Scientist: A tryptophan sits in a loop at the site on our target, a GntR family transcriptional regulator. The binder is a nanobody, and both chains are numbered sequentially, without an antibody scheme.

The target is: MSTNVFSSKGSLAYSELRQMILSGALAPGSRISQYELAENMQMSITPLREAIRRLSSEGLITMDTHRDSKVADMSAAEARELLEVRLSLEPSATELAAYRRTDADVALIRAAAEKLLPVTRVWGEDAIIAHRDFHRAVYTASHNATLIKLLDDLWDKSDRYRRIGLELPSADEPRTIDLNQHHQILELVTAGDGPGAAELARTHIANSLTASVTGALQERENESSSDLERTA

The starting nanobody is: QVQLVESGGGMVQPGGSLRLSCAASGFPFIYYGMSWVRRAPGKGPEWVSDILNYDGNTYYADSVKGRFTISRDNAKNTLYLQMNSLKPEDTALYYCVKASGRYPYLLDSWGQGTQVTVSS

The two are predicted to dock like this:
């Protein structure tokens, strides 16, 4: 009898397909050919269909009435909505972290801060991961399991938009102020300064790469409308 | 498991040509951007060229424009670098690199490299 870890092939298909969507390897709004994808991923279609269903329930794939699947679109409207939710929740989670942190929490946040790199093309995927790990270490110190779960989901959805930021002309500029703010957040949380930590988190998010991406997406949408009118 | 295996390096005289190949496996090649990066003796890595996913454009460092051509064969899961008019300063270990997405702005997996030596 084969292993009953149901997730062996299905989990691999899900994990790989999810990463392809989040990284933009499968472009937003592009159609998903199940047979072509199965061939290129060198797997059978059954675990791939299960992965597609699971990703559809998570909102990363959309289905139409003709059984076609598409990678979920990205939009300026969604980017703004995600940023608004981050501005509502993350400062509160950072404040709770300052009130509820343990010595173990502080050690984990400090270790994550030491791994931070500028989010630029040269540092690539390592910088993206290190940045996410730092913020996760901070809001995990809130010890509010419901809030942590909501923030995990919010960051997963936001990752697609953060990666677009690296396509912007200023992506390779140093973000020294941003890096300093991470260390300042660590110090405020360590000191137990809830109001200070919350205020800095809010400022940090408002000036983030994700906030810059909202404007860029709006410009792309405006240009697409203009191009259609010009060619009609 | 991502595997990137470069080949085609060697010794050539200045003005010569080489064609590098990179056999890719362990990921759905067609969906990812690919890059060549080189490391000269005693120096850090230097970006050489990018190619986007299967519909993608090509990009080159100023130092190699007009001399090098990146291409990909998606049916064979193979990346190429045609290097013409080679100069001593092109001497380096050349790496095939997989992007994390269709744009090669975030690089995540590197081959072992193939040595190119240009000497008079």
């Amino acid at each position: 009898m084969s292993t009953n870890v149901f997730s062996s092939k299905g989990s691999l298909a899900y994990s790989e397909l999810r990463q392809m969507i989040l990284s933009g390897a499968l472009a937003p709004g592009s159609r998903i050919s199940q047979y072509e994808l199965a061939e290129n991923m060198q797997m059978s279609i059954t675990p791939l269909r299960e992965a597609i269903r699971r990703l559809s329930s998570e909102g990363l794939i959309t289905m139409d009435t003709h059984r076609d699947s598409k990678v979920a679109d990205m939009s300026a409207a969604e980017a703004r909505e995600l940023l608004e939710v981050r501005l509502s929740l993350e400062p509160s989670a950072t404040e709770l972290a300052a009130y509820r942190r343990t010595d173990a929490d502080v050690a984990l946040i400090r270790a994550a801060a030491e791994k931070l790199l500028p989010v630029t093309r040269v540092w690539g995927e390592d910088a993206i991961i290190a940045h996410r790990d730092f913020h996760r270490a901070v809001y995990t110190a809130s010890h509010n399991a419901t809030l942590i779960k909501l923030l995990d989901d919010l960051w997963d959805k936001s990752d697609r938009y953060r990666r677009i930021g690296l396509e912007l002309p200023s992506a390779d500029e140093p973000r020294t102020i941003d890096l300093n703010q991470h260390h300042q957040i660590l110090e405020l949380v360590t000191a137990g300064d809830g109001p200070g930590a919350a205020e800095l988190a809010r400022t940090h998010i408002a000036n983030s790469l994700t906030a810059s991406v909202t404007g860029a997406l709006q410009e792309r949408e405006n240009e697409s409308s203009s191009d259609l009118e010009r060619t009609a | 498991q991502v595997q990137l295996v470069e080949s085609g390096g060697g010794m050539v005289q200045p003005g010569g040509s080489l064609r590098l190949s990179c056999a890719a496996s362990g990921f759905p090649f067609i969906y990812y951007g690919m890059s060549w990066v080189r490391r000269a003796p005693g120096k850090g890595p230097e970006w050489v060229s990018d190619i986007l996913n299967y519909d993608g454009n090509t990009y080159y460092a100023d130092s190699v424009k007009g001399r090098f051509t990146i291409s990909r064969d998606n049916a064979k899961n193979t990346l190429y670098l045609q290097m013409n008019s080679l100069k001593p300063e092109d001497t380096a270990l050349y790496y095939c690199v997989k992007a994390s997405g269709r744009y090669p702005y975030l690089l995540d997996s590197w081959g072992q490299g193939t040595q190119v030596t240009v000497s008079s």

Colleague: Every structure and binding effect we discuss is computed, not measured at the bench. Each mutant is compared with the parent, the best design so far.

Scientist: Does the D50G+L107M mutant still hold onto the target as well as before?

Colleague: Yes, and it is predicted to hold far better, becoming the parent. Gly50 in CDR2 gives up a salt bridge to target Arg121. In CDR3, where Leu107 only grazes the target, Met107 forms a backbone-to-backbone hydrogen bond with target Glu125. The pose shifts, bringing binder Asp108 against Glu125 and taking binder Tyr31 off target Ala25. Neither change can be credited alone.

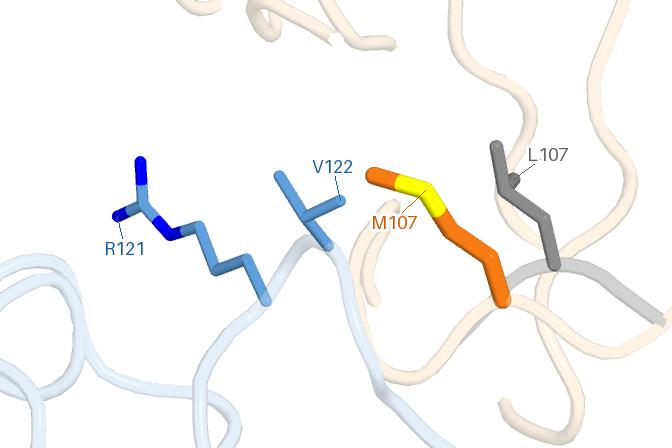
L107M beside target Arg121 and Val122, with the old side chain gray, the new one orange and target residues blue. Only one of the repeated predictions is pictured each time, with dashes for its possible hydrogen bonds; the text goes by what most predictions agree on, which may be fewer bonds.

Scientist: Is Y103W expected to enhance or reduce affinity?

Colleague: It is expected to reduce it sharply. Tyr103 in CDR3 rests against target Glu167, but with tryptophan no reliable pose emerges. The broader ring may not fit.

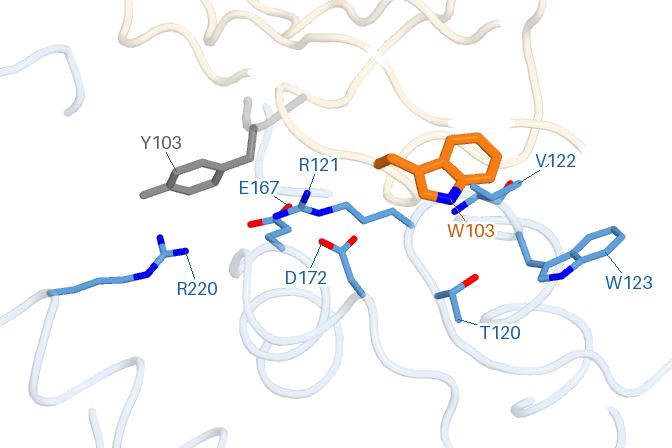
Y103W laid onto the parent's pose, near target Arg121, Glu167 and Arg220.

Scientist: Is Y54F+D108K an upgrade over the parent?

Colleague: No, it is a large predicted downgrade, with no convincing placement. Binder Tyr54 only brushes target Glu36, while binder Asp108 lies against target Glu125. Lysine might seem suited to a glutamate neighbour, but its effect cannot be separated from the hydroxyl lost at 54.

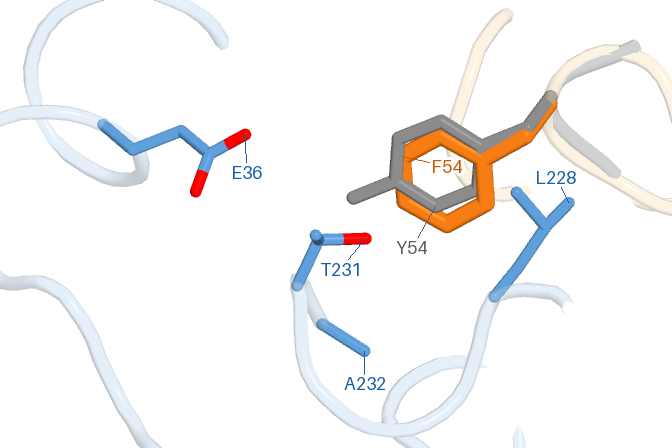
Y54F laid onto the parent's pose, near target Glu36 and Leu228.

Scientist: Assess whether Y54G damages binding.

Colleague: It doesn't; modelled binding is about the same, so the parent stays. The faint contact with target Glu36 disappears, and binder Trp110 settles against target Val122. The ring at 54 seems dispensable.

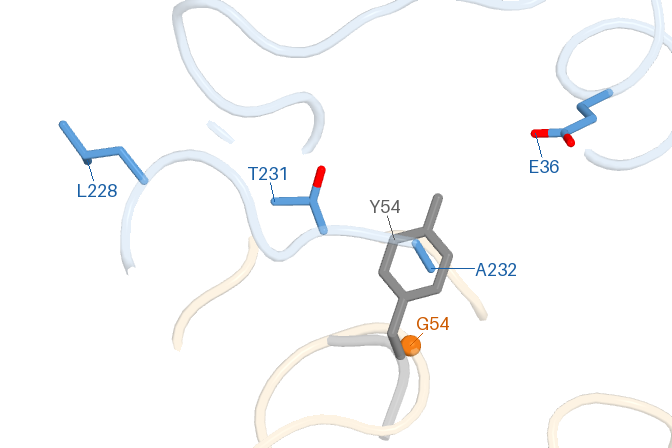
Y54G with target Glu36, Leu228, Thr231 and Ala232.

Scientist: Does binding rise after Y105F?

Colleague: No, it is predicted to fall steeply. Tyr105 in CDR3 lies against target Arg121 and Glu167, and phenylalanine leaves the pose uncertain. Only the hydroxyl is removed, which suggests these charged neighbours favor a polar ring tip, though no specific hydrogen bond is evident.

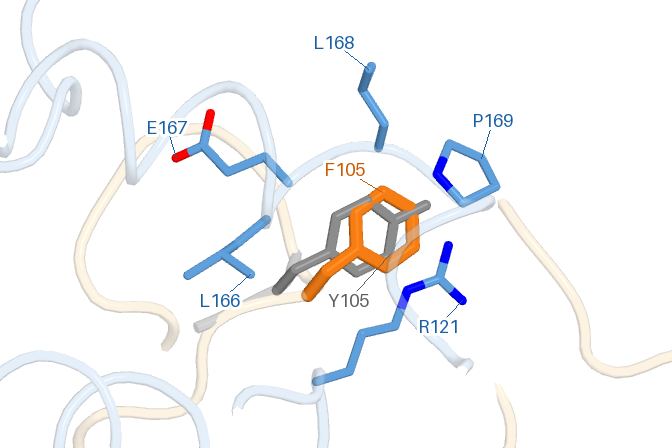
Y105F laid onto the parent's pose, near target Arg121 and Glu167.

Scientist: Estimate whether Y54G+D55E+Y103R+L106I improves, impairs or maintains binding.

Colleague: It likely improves it, by the predictions, and all four changes carry forward. Binder Gly54 and Glu55 make no lasting contact. Binder Arg103 keeps tyrosine's contact with target Glu167 and offers a complementary charge, although target Arg220 is close enough to repel it. Like the leucine before it, Ile106 nestles against target Gly124, Ile128, Arg163 and Leu166. Binder Met107 gains a backbone hydrogen bond with target Arg121, and binder Trp110 meets target Val122. This mutant alone cannot apportion the gain.

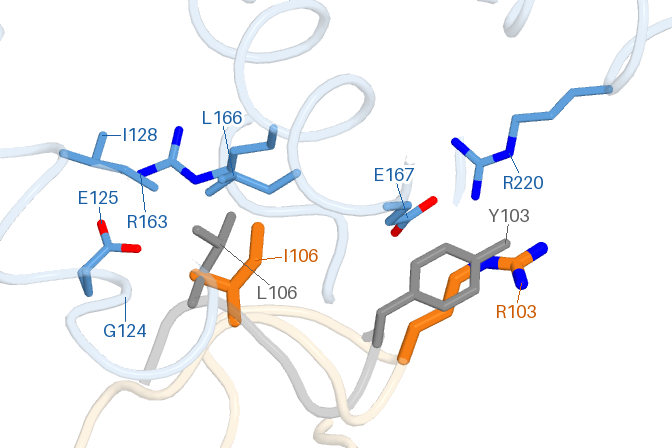
L106I and Y103R with target Ile128, Arg163, Leu166, Glu167 and Arg220.

Scientist: Does M107Y hold on as well as this parent?

Colleague: No, it is predicted to hold less well. The tyrosine touches target Arg121 and Val122 and keeps the backbone bond to target Glu125, but loses the one to Arg121. Binder Ser100 gains a hydrogen bond to target Arg163, apparently without compensating. The rigid ring may keep the backbone from seating as it does with flexible methionine.

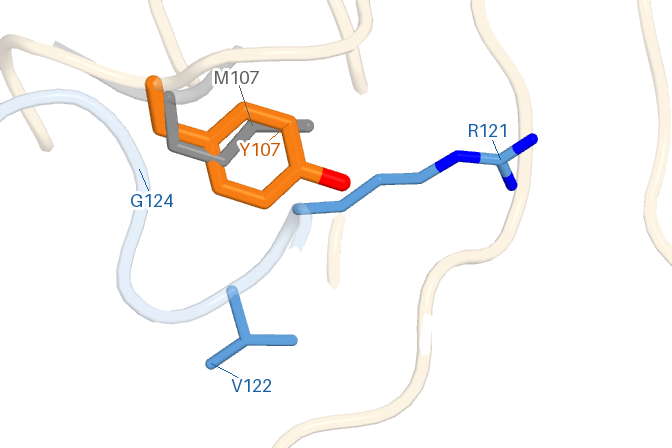
M107Y with target Arg121, Val122 and Gly124.

Scientist: Should we expect L52N to enhance or reduce affinity?

Colleague: It is expected to enhance it, giving a new parent. Neither leucine nor asparagine at this CDR2 position touches the target consistently, so the contacts don't explain the gain.

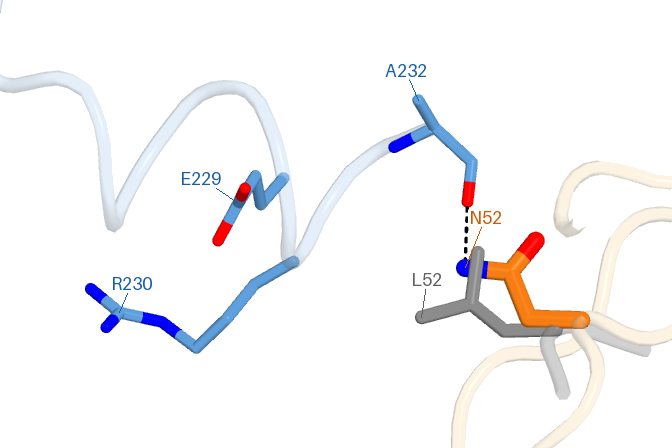
L52N with target Glu229, Arg230 and Ala232.

Scientist: Is the reversion I106L an upgrade?

Colleague: No, it is a predicted downgrade. Leucine still meets target Gly124, Ile128, Arg163 and Leu166, but lacks the contact isoleucine now makes with target Glu125. Next door, binder Met107 loses its backbone bond to target Arg121 and its contact with target Val122. Isoleucine branches closer to the backbone, which may help position this stretch of CDR3.

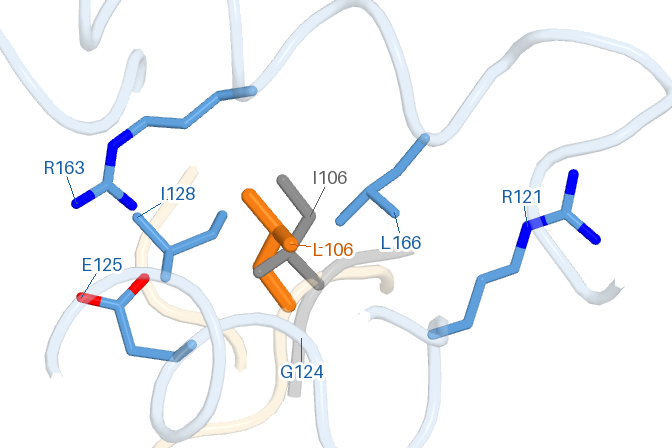
I106L with target Arg121, Glu125, Ile128 and Leu166.

Scientist: Does S100H+G101L damage binding?

Colleague: It does; predicted binding suffers badly, and no dependable pose remains. Binder Ser100 hydrogen-bonds to target Glu125 and, through its backbone, to target Ser23. Binder Gly101 skims target Ser23, Gly24 and Ala25. Larger side chains probably crowd this close approach, though either change could be responsible.

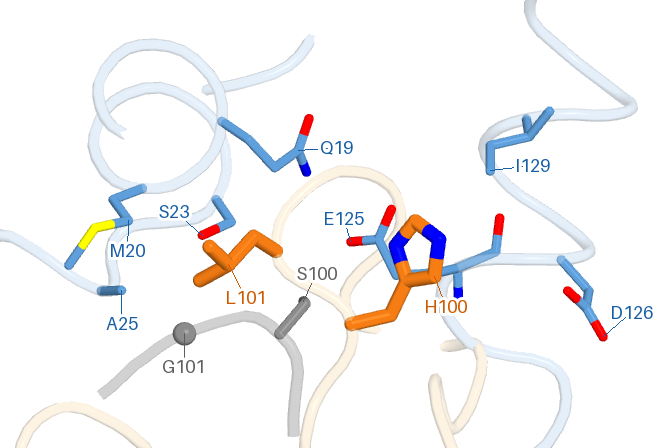
S100H+G101L laid onto the parent's pose, near target Ser23, Ala25 and Glu125.

Scientist: Determine whether binding rises after M107G.

Colleague: No, computed binding falls a long way, leaving the placement unresolved. Binder Met107 leans on target Val122 and bonds with the backbones of target Arg121 and Glu125. Glycine could in principle make those bonds, but it removes the side-chain packing and probably loosens the loop.

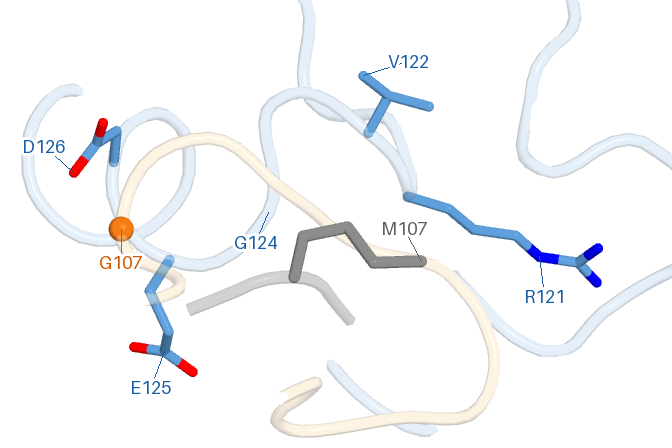
M107G laid onto the parent's pose, near target Arg121, Val122 and Glu125.

Scientist: Would Y32V+N57H+R102Y+Y105Q improve, impair or maintain binding?

Colleague: It is predicted to impair it severely, with no trustworthy pose. In the parent, Tyr32 touches target Ala25, Asn57 hydrogen-bonds to the backbone of target Arg230, and Tyr105 meets target Arg121 and Glu167. Binder Arg102 makes a salt bridge with target Glu229 and a backbone bond with target Gly24. With four contacting residues replaced together, none can be singled out.

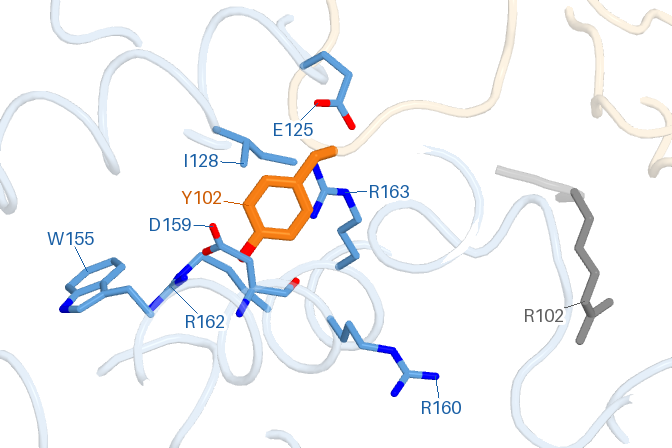
R102Y laid onto the parent's pose, with target Glu125, Trp155, Asp159 and Arg163.

Scientist: Does I30N hold on as well as before?

Colleague: No, its modelled hold is weaker. Ile30 in CDR1 sits against target Asn40, which the new asparagine hardly reaches. Binder Pro28 picks up contact with Asn40, and binder Met107 packs against target Arg121, but these seem not to replace isoleucine's packing.

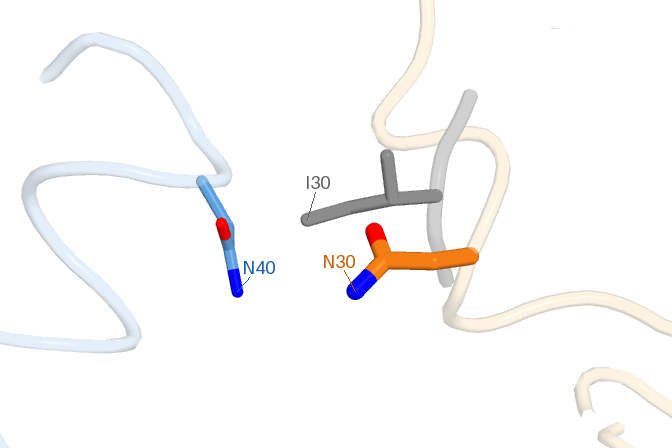
I30N beside target Asn40.

Scientist: Is N52L+N57T+S100A+R103Y expected to enhance or reduce affinity?

Colleague: It is expected to reduce it greatly. Binder Leu52 gains contact with target Glu229, but binder Thr57 merely grazes that residue and loses the hydrogen bond to target Arg230. Ala100 keeps its backbone bond to target Ser23 but lacks the hydroxyl to bond with target Glu125. Tyr103 still touches target Glu167, without the salt bridge arginine makes in this parent. Those polar losses plausibly add up, and the favorable L52N is also undone.

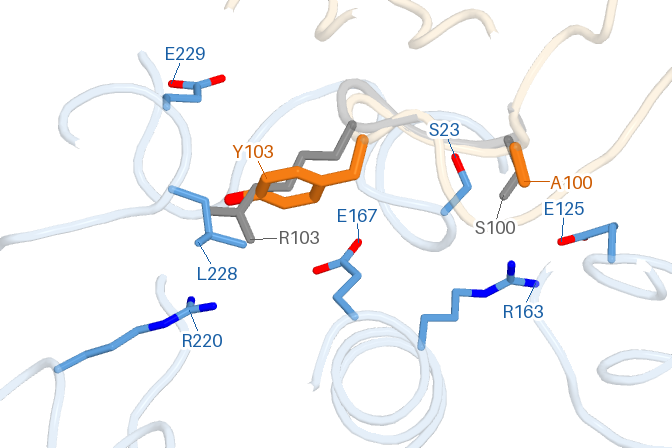
S100A and R103Y with target Ser23, Glu125, Glu167 and Arg220.

Scientist: Which design comes out best?

Colleague: The one carrying D50G+L52N+Y54G+D55E+Y103R+L106I+L107M. It is predicted to bind far better than the start, with a confidently modelled interface.

Its sequence is: QVQLVESGGGMVQPGGSLRLSCAASGFPFIYYGMSWVRRAPGKGPEWVSGINNGEGNTYYADSVKGRFTISRDNAKNTLYLQMNSLKPEDTALYYCVKASGRRPYIMDSWGQGTQVTVSS

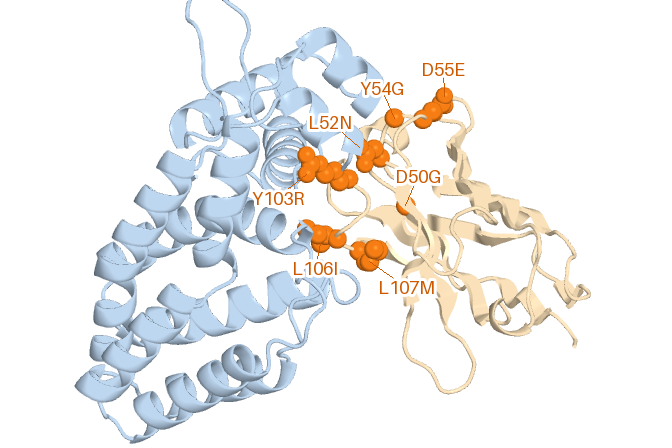
The final complex, with the target pale blue, the binder pale orange and side chains that differ from the start as orange spheres.

Scientist: So what does this target want from a binder?

Colleague: The predictions favor a CDR3 seated along target Arg121 to Glu125, with branched Ile106 and flexible, nonpolar Met107 at its centre, supported by binder Asp108 and framework Pro45 and Trp110. They also favor the hydroxyl-bearing ring of binder Tyr105.

With less certainty, since the evidence comes from combined changes, they favor small Ser100 and Gly101, arginines at binder 102 and 103 facing target Glu229 and Glu167, and Asn57 bonding to target Arg230. In CDR1, nonpolar Ile30 suits the contact with target Asn40, while Tyr31 and Tyr32 cover a largely nonpolar patch. Binder position 54 appears to need no side chain.

The predictions argue against tryptophan at binder 103, phenylalanine at 105, leucine at 106, glycine or tyrosine at 107, asparagine at 30, leucine at 52, and enlarging 100 and 101 together.